# Fitting a minibinder to a minor capsid protein

How can a small protein cover a hydrophobic patch while accommodating the charges around it? The site on this minor capsid protein presents valine and isoleucine on a helix, with acidic and basic side chains nearby. Burying nonpolar surface generally pays, but taking water away from a charge is costly unless a partner replaces it.

Target sequence: MIFSSIEYVIGYVQDVLEIPTSTYAQKNTPNAYALVDRTGGVMDYPHDAPEYSVSIYTKSEAKSEELAHVLAIGLKTRPMKDVHVNTCAAPNVFSYGRDDAGYFIWQVSFSLVCNIHDE

The starting binder, 66 residues with a leading loop and two helices: SPPFGSGKFMNPEEKILLYEPAVAHGRELLAAAEADPDGSEERRETYREMLRRFQEELAERRRRLQ

Folding the sequences together gives this model.
């Protein structure tokens, strides 16, 4: 069985931020939501070293910045509780401004080190 | 496709543990913003507001565990 780090990250982000979290924007976007993208990383079975970017969309810039810091603090200080996952790099927090739909976008980038083989 | 992670959900006690370092970090961010000679009052107020929110979240979550 292969461990899915993207499904793990989606669940983790949703638990930490308490907002809808997915890989694609829904047709009817909520007031606040997060999108998870795998932006890179080396896959060398049974090890996976994914790089992730989590984009936080809210109608308030202060709220988007706040949630980005909450997630970054969670990633840094509360280790992921799964035998397959190690927290590795300090997360980066940054702004991508405002989109045409009026969402303020803040991002958190980080990487993990995973053993994806389930023994 | 495999299911979402099986045990990574944060319970109410774990959320308190998250907001304790969040308050500590928020104090550091505010101190740095207040010490920045090139910083704006708008940015300082943003960090004051964020720290207030972290403190309110921590207090609320502690009450829920009563």
């Amino acid at each position: 069985m292969i461990f899915s780090s993207i499904e793990y990250v989606i669940g983790y982000v949703q638990d930490v931020l308490e907002i809808p979290t997915s890989t694609y924007a829904q047709k009817n976007t909520p007031n606040a939501y997060a999108l998870v993208d795998r932006t890179g990383g080396v896959m060398d079975y049974p090890h996976d070293a994914p790089e992730y970017s989590v984009s936080i969309y809210t109608k308030s810039e202060a709220k988007s910045e706040e949630l980005a810091h909450v997630l970054a603090i969670g990633l840094k200080t509360r280790p992921m509780k799964d035998v397959h996952v190690n927290t590795c790099a300090a997360p980066n927090v940054f702004s991508y401004g405002r989109d045409d739909a009026g969402y303020f976008i803040w991002q958190v980038s980080f990487s993990l080190v995973c053993n994806i083989h389930d023994e | 496709s495999p299911p979402f992670g099986s045990g990574k959900f944060m319970n109410p006690e774990e959320k308190i543990l998250l907001y304790e370092p969040a308050v500590a970090h928020g104090r550091e961010l505010l101190a740095a913003a207040e010490a920045d000679p090139d910083g704006s009052e708008e940015r300082r107020e943003t960090y004051r507001e964020m720290l207030r929110r972290f403190q309110e979240e921590l207090a609320e979550r502690r009450r829920r565990l009563q």

All structures and outcomes here come from computation, so they are plausible predictions that no measurement has confirmed. Each design edits the incumbent, the best binder up to that point.

## The first helix and the hydrophobic patch

What does A22L do in the binder's first helix? The modelled interaction gets stronger, and this design becomes the incumbent. Alanine only grazes the target's Ile73, whereas leucine rests against both Val70 and Ile73, probably filling space that a methyl group leaves open. Other contacts shift too: the binder's His25 reaches target His69, while its Phe54 leaves Val70.

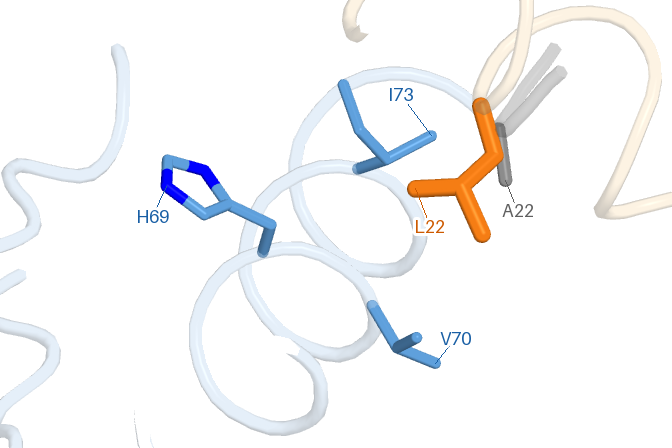
A22L beside target His69, Val70 and Ile73, with the old side chain gray, the new one orange and target residues blue. Dashes in these pictures mark polar contacts in a single prediction; only those that persist from model to model count as bonds in the text.

And L18R, one turn earlier? It is predicted to diminish binding sharply. Leu18 lies against the target's Ile73, and with arginine the binder has no reliable placement. A likely reason is the cost of pushing a charge onto nonpolar surface.

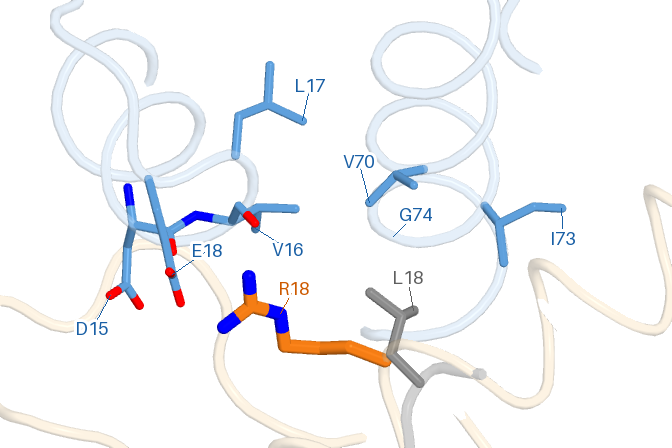
L18R laid onto the earlier design's pose, near target Val16, Glu18, Val70 and Ile73.

How does L22M fare, trading one hydrophobic side chain for another? It is computed to be highly unfavorable. Leucine's contacts with target Val70 and Ile73 give way to an uncertain pose. Methionine is longer and more flexible, which suggests that hydrophobicity alone is not enough here.

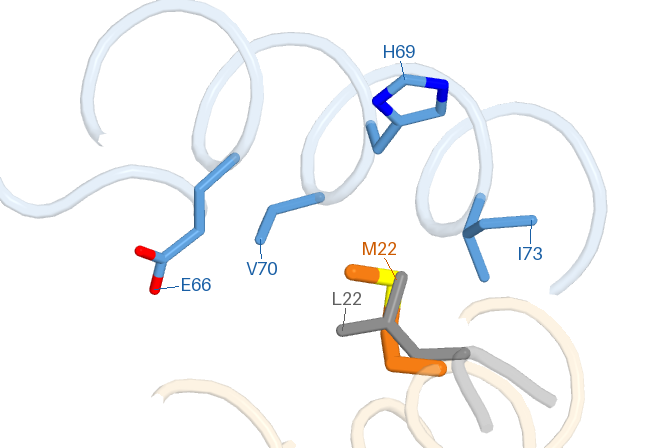
L22M with target Glu66, His69, Val70 and Ile73.

## The leading loop and the start of the first helix

What follows from K8P in the binder's loop? It is predicted to boost binding, and it joins A22L in the incumbent. Although Lys8 pairs with target Asp82 in the starting design, by now it only brushes Asp15. Proline makes similarly faint contact with target Lys81, but the binder's Phe9 gains a backbone hydrogen bond to that lysine, and its Phe54 returns to Val70. Proline may help by restricting the loop's motion.

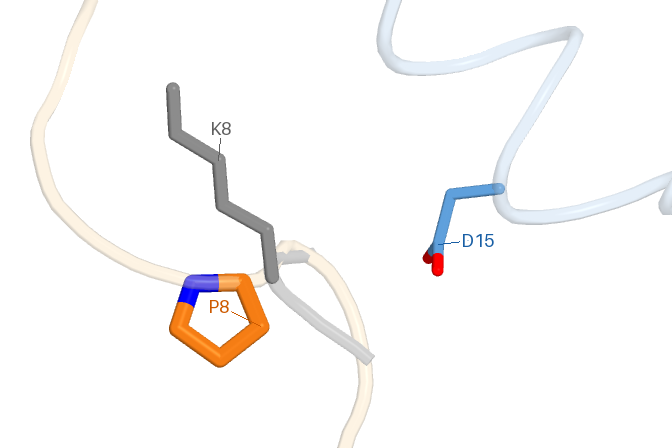
K8P near target Asp15.

What if K15E reverses a charge early in the first helix? The modelled interaction gets much weaker, and no dependable pose emerges. Lys15 donates a hydrogen bond to the backbone of target Asp15 and forms a salt bridge with Glu18. Glutamate can do neither, and these acidic neighbors presumably repel it.

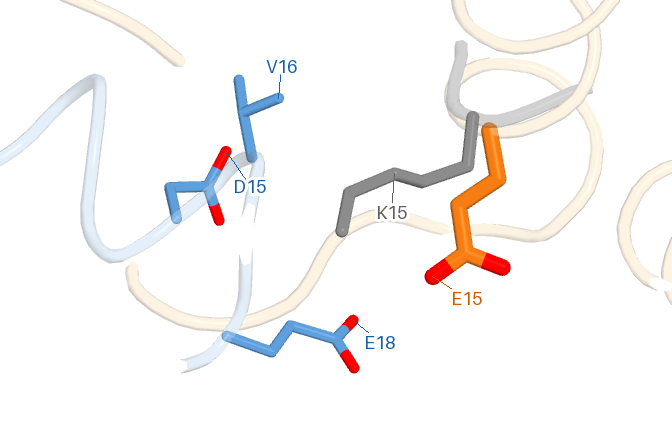
K15E superimposed on the earlier design's pose, with target Asp15, Val16 and Glu18.

## Along both helices

How is H25Y received, farther along the first helix? It is computed to be unfavorable. Both rings lie against target His69 and Ile73, but only histidine makes a hydrogen bond to His69. Losing that bond may explain the result, although the binder's Phe9 also loses its bond to Lys81.

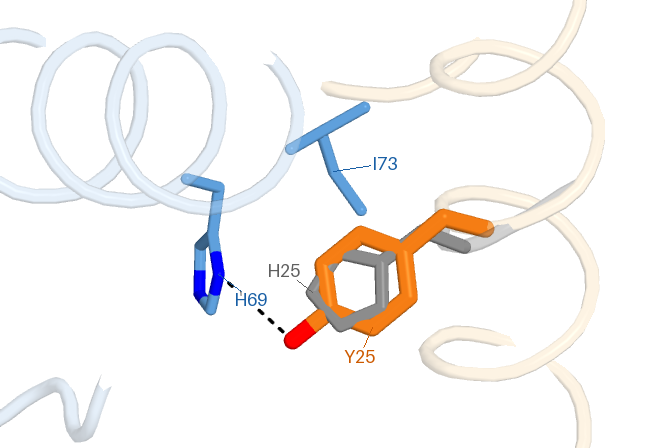
H25Y beside target His69 and Ile73.

On the second helix, what comes of Y47R? The modelled interaction weakens. Tyr47 both leans on target Glu65 and hydrogen-bonds to it, and arginine replaces this with a salt bridge. The new attraction may not repay the cost of ordering and partly dehydrating a long, charged side chain.

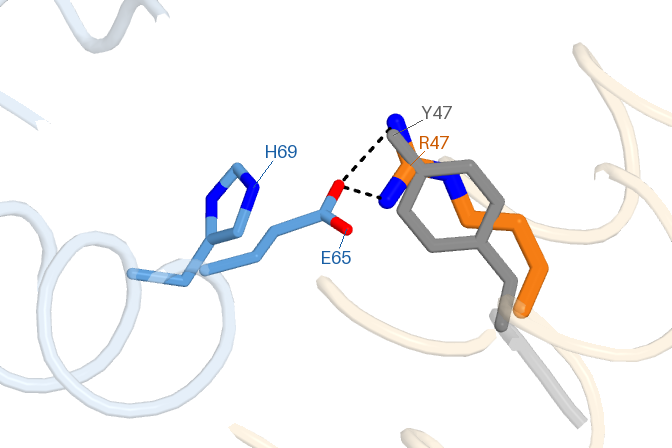
Y47R with target Glu65 and His69.

Does L17I, a swap of isomers in the first helix, matter? Yes, it is predicted to diminish binding. Leucine lightly touches target Arg78, while isoleucine keeps no consistent contact. So small a loss explains little, though branching next to the backbone may suit the helix less well.

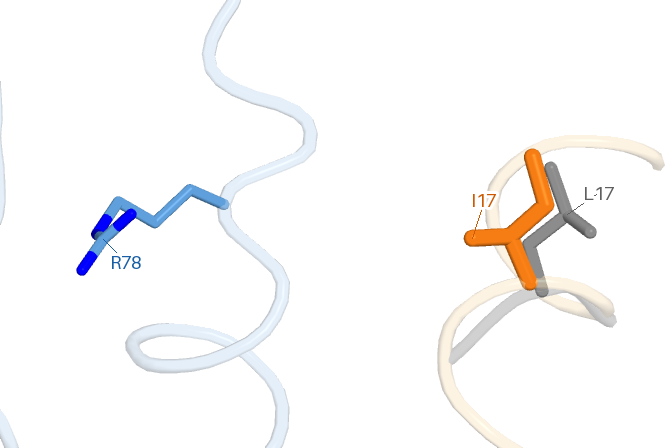
L17I near target Arg78.

What about a smaller ring on the second helix, Y47H? Predicted binding is essentially unchanged, and the incumbent keeps tyrosine. Histidine preserves the hydrogen bond to target Glu65 without the packing. Elsewhere, the binder's Phe9 and Arg61 lose their links to Lys81 and Glu18, respectively. Taken with Y47R, this suggests that a hydrogen-bonding ring serves better here than a flexible cation.

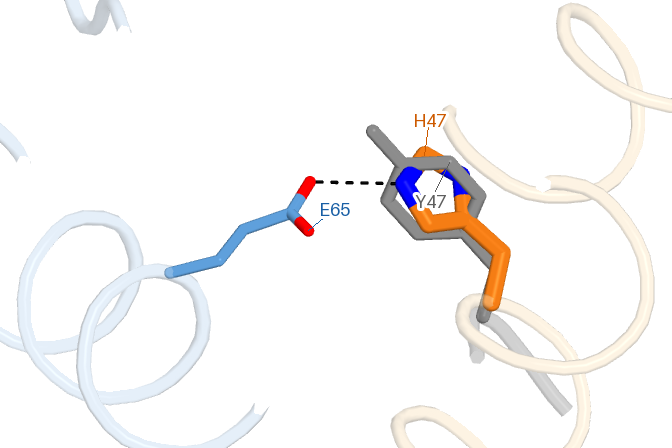
Y47H beside target Glu65.

## The middle of the first helix

What happens when L22Y introduces an aromatic ring? Predicted binding falls steeply, and the binder cannot be placed with confidence. The space that leucine occupies against target Val70 and Ile73 probably cannot accommodate a broad, rigid ring.

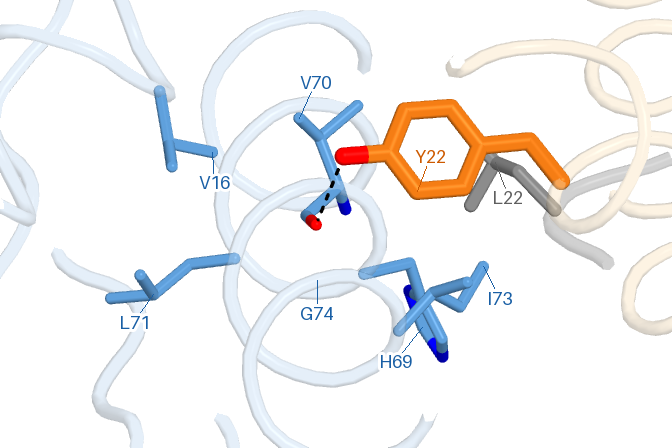
L22Y among target Val16, His69, Val70, Ile73 and Gly74.

And next door, P21A? The modelled interaction gets much stronger, and the incumbent now carries K8P/P21A/A22L. Proline sits against target Ile73 and Thr77, whereas alanine only skims them, and the binder's Phe9 loses its bond to Lys81. The contacts therefore do not explain the gain. The backbone might: proline lacks the amide hydrogen that a helix uses for bonding, and alanine restores it.

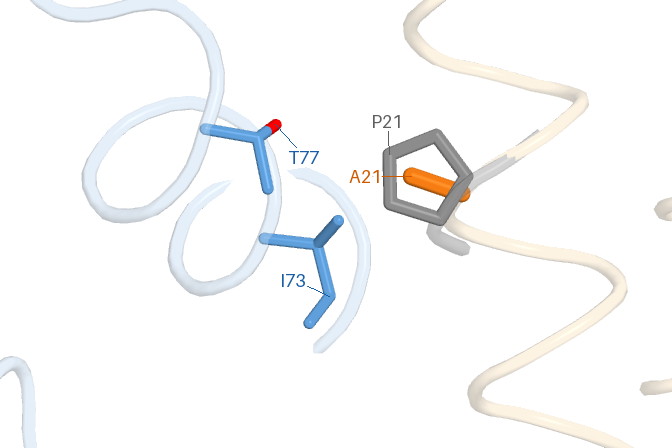
P21A with target Ile73 and Thr77.

## The rim and the loop

What does L17E achieve by adding an acid to the first helix? The modelled interaction stays about level, so leucine remains. Glutamate turns a glancing contact with target Arg78 into packing and a salt bridge. Competition from water may cancel the benefit. Unlike isoleucine, glutamate does not branch next to the backbone, which could be why it is tolerated.

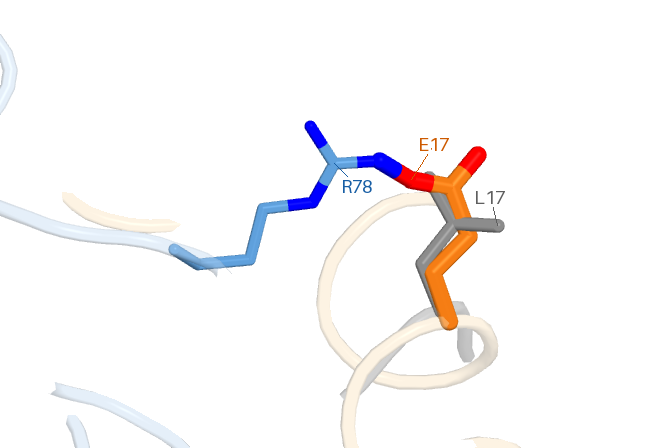
L17E beside target Arg78.

Does G7Y, a large addition to the loop, change anything? It is computed to be roughly neutral and is not carried forward. Neither glycine nor tyrosine holds a lasting contact with the target, so the ring apparently has nothing to work on.

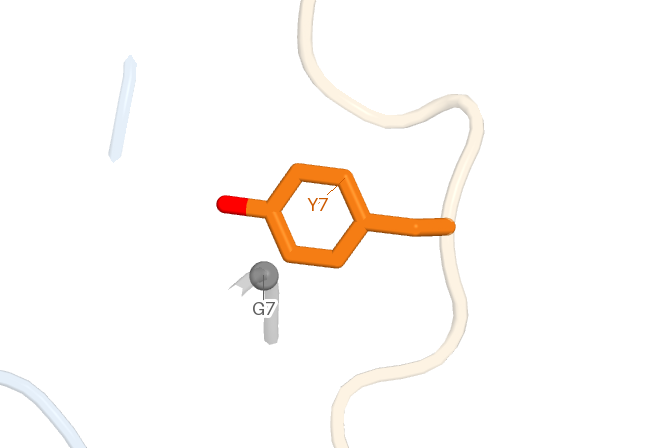
G7Y with the old binder laid onto the new pose and no target residue close enough to draw.

## Around the target's Val70 and Ile73

What does shortening a first-helix side chain with L18A do? It is predicted to diminish binding greatly. Leucine's packing against target Ile73 shrinks to faint contact with Ile73 and Thr77, and the binder's Met10 and Lys15 lose their hydrogen bonds to Asp15. Since arginine also fares badly, Leu18 seems to supply nonpolar bulk that helps seat the neighboring polar contacts.

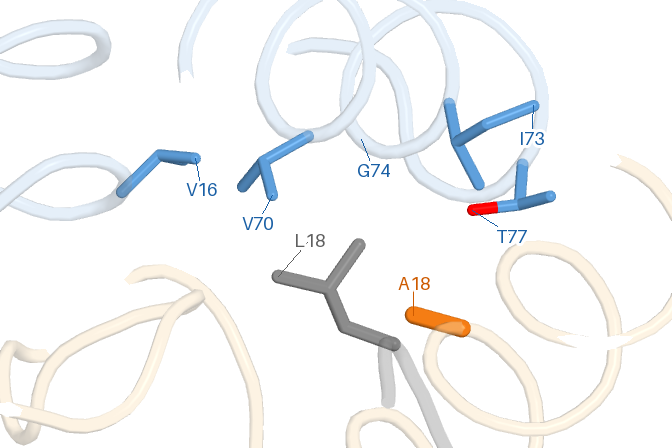
L18A among target Val16, Val70, Ile73, Gly74 and Thr77.

How about L22I, which keeps the volume but moves the branch? It is computed to be strongly unfavorable. Isoleucine still meets target Val70 and Ile73, and the binder's Lys15 even gains a salt bridge to Asp15. The contacts leave this unexplained, though finer shape or helix preference may be responsible.

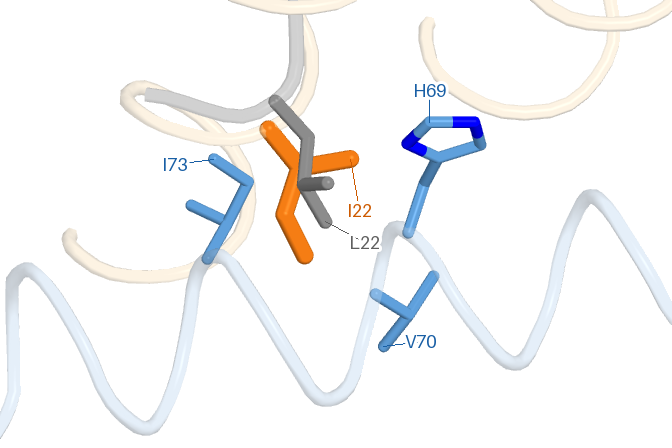
L22I with target His69, Val70 and Ile73.

And a charge at the same position, L22R? The modelled interaction becomes far weaker, with no trustworthy pose. Arginine would bring a long, charged side chain to where leucine covers target Val70 and Ile73, probably a mismatch in both shape and polarity.

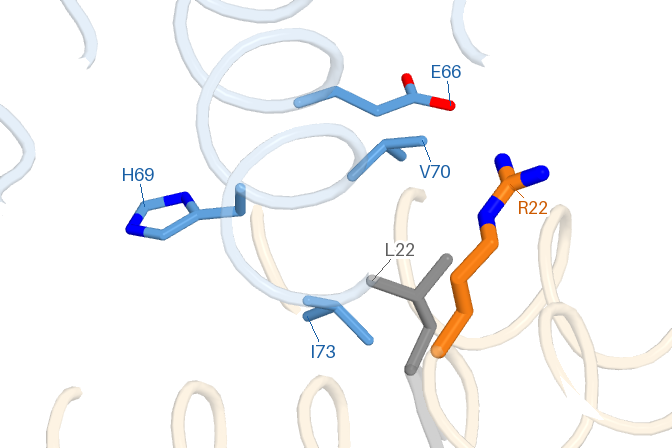
L22R with target Glu66, His69, Val70 and Ile73.

## The whole interface

The best design overall is K8P/P21A/A22L, whose modelled interaction is far stronger than the starting binder's and whose interface is predicted with confidence.

Its sequence: SPPFGSGPFMNPEEKILLYEALVAHGRELLAAAEADPDGSEERRETYREMLRRFQEELAERRRRLQ

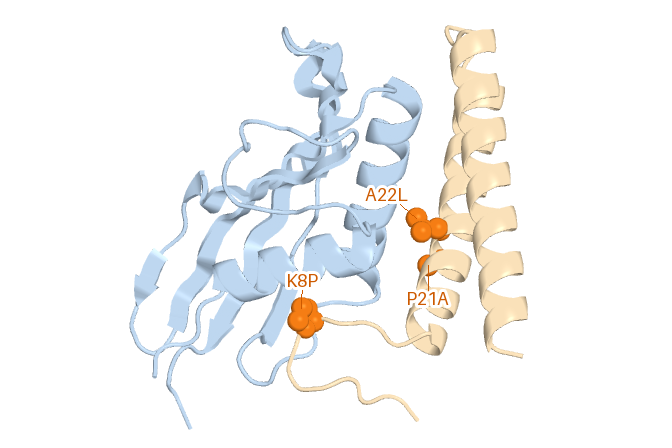
The final complex, with the target pale blue, the binder pale orange and the side chains of K8P/P21A/A22L as orange spheres.

So what does this target want? The predictions favor leucines at binder positions 18 and 22, together covering the target's Val70 and Ile73. Around them, they favor Lys15 facing target Asp15 and Glu18, His25 bonding to target His69, and a hydrogen-bonding ring at position 47 for Glu65. The binder's Met10, Met50 and Phe54 add packing, and its Glu14, Arg43, Arg53 and Arg61 add salt bridges, though no edit tests these.

The predictions also favor proline at loop position 8 and alanine over proline at helical position 21. They argue against shrinking Leu18 or making it arginine, replacing Leu22 even with a close relative, and placing an acid at 15, isoleucine at 17, tyrosine at 25 or arginine at 47.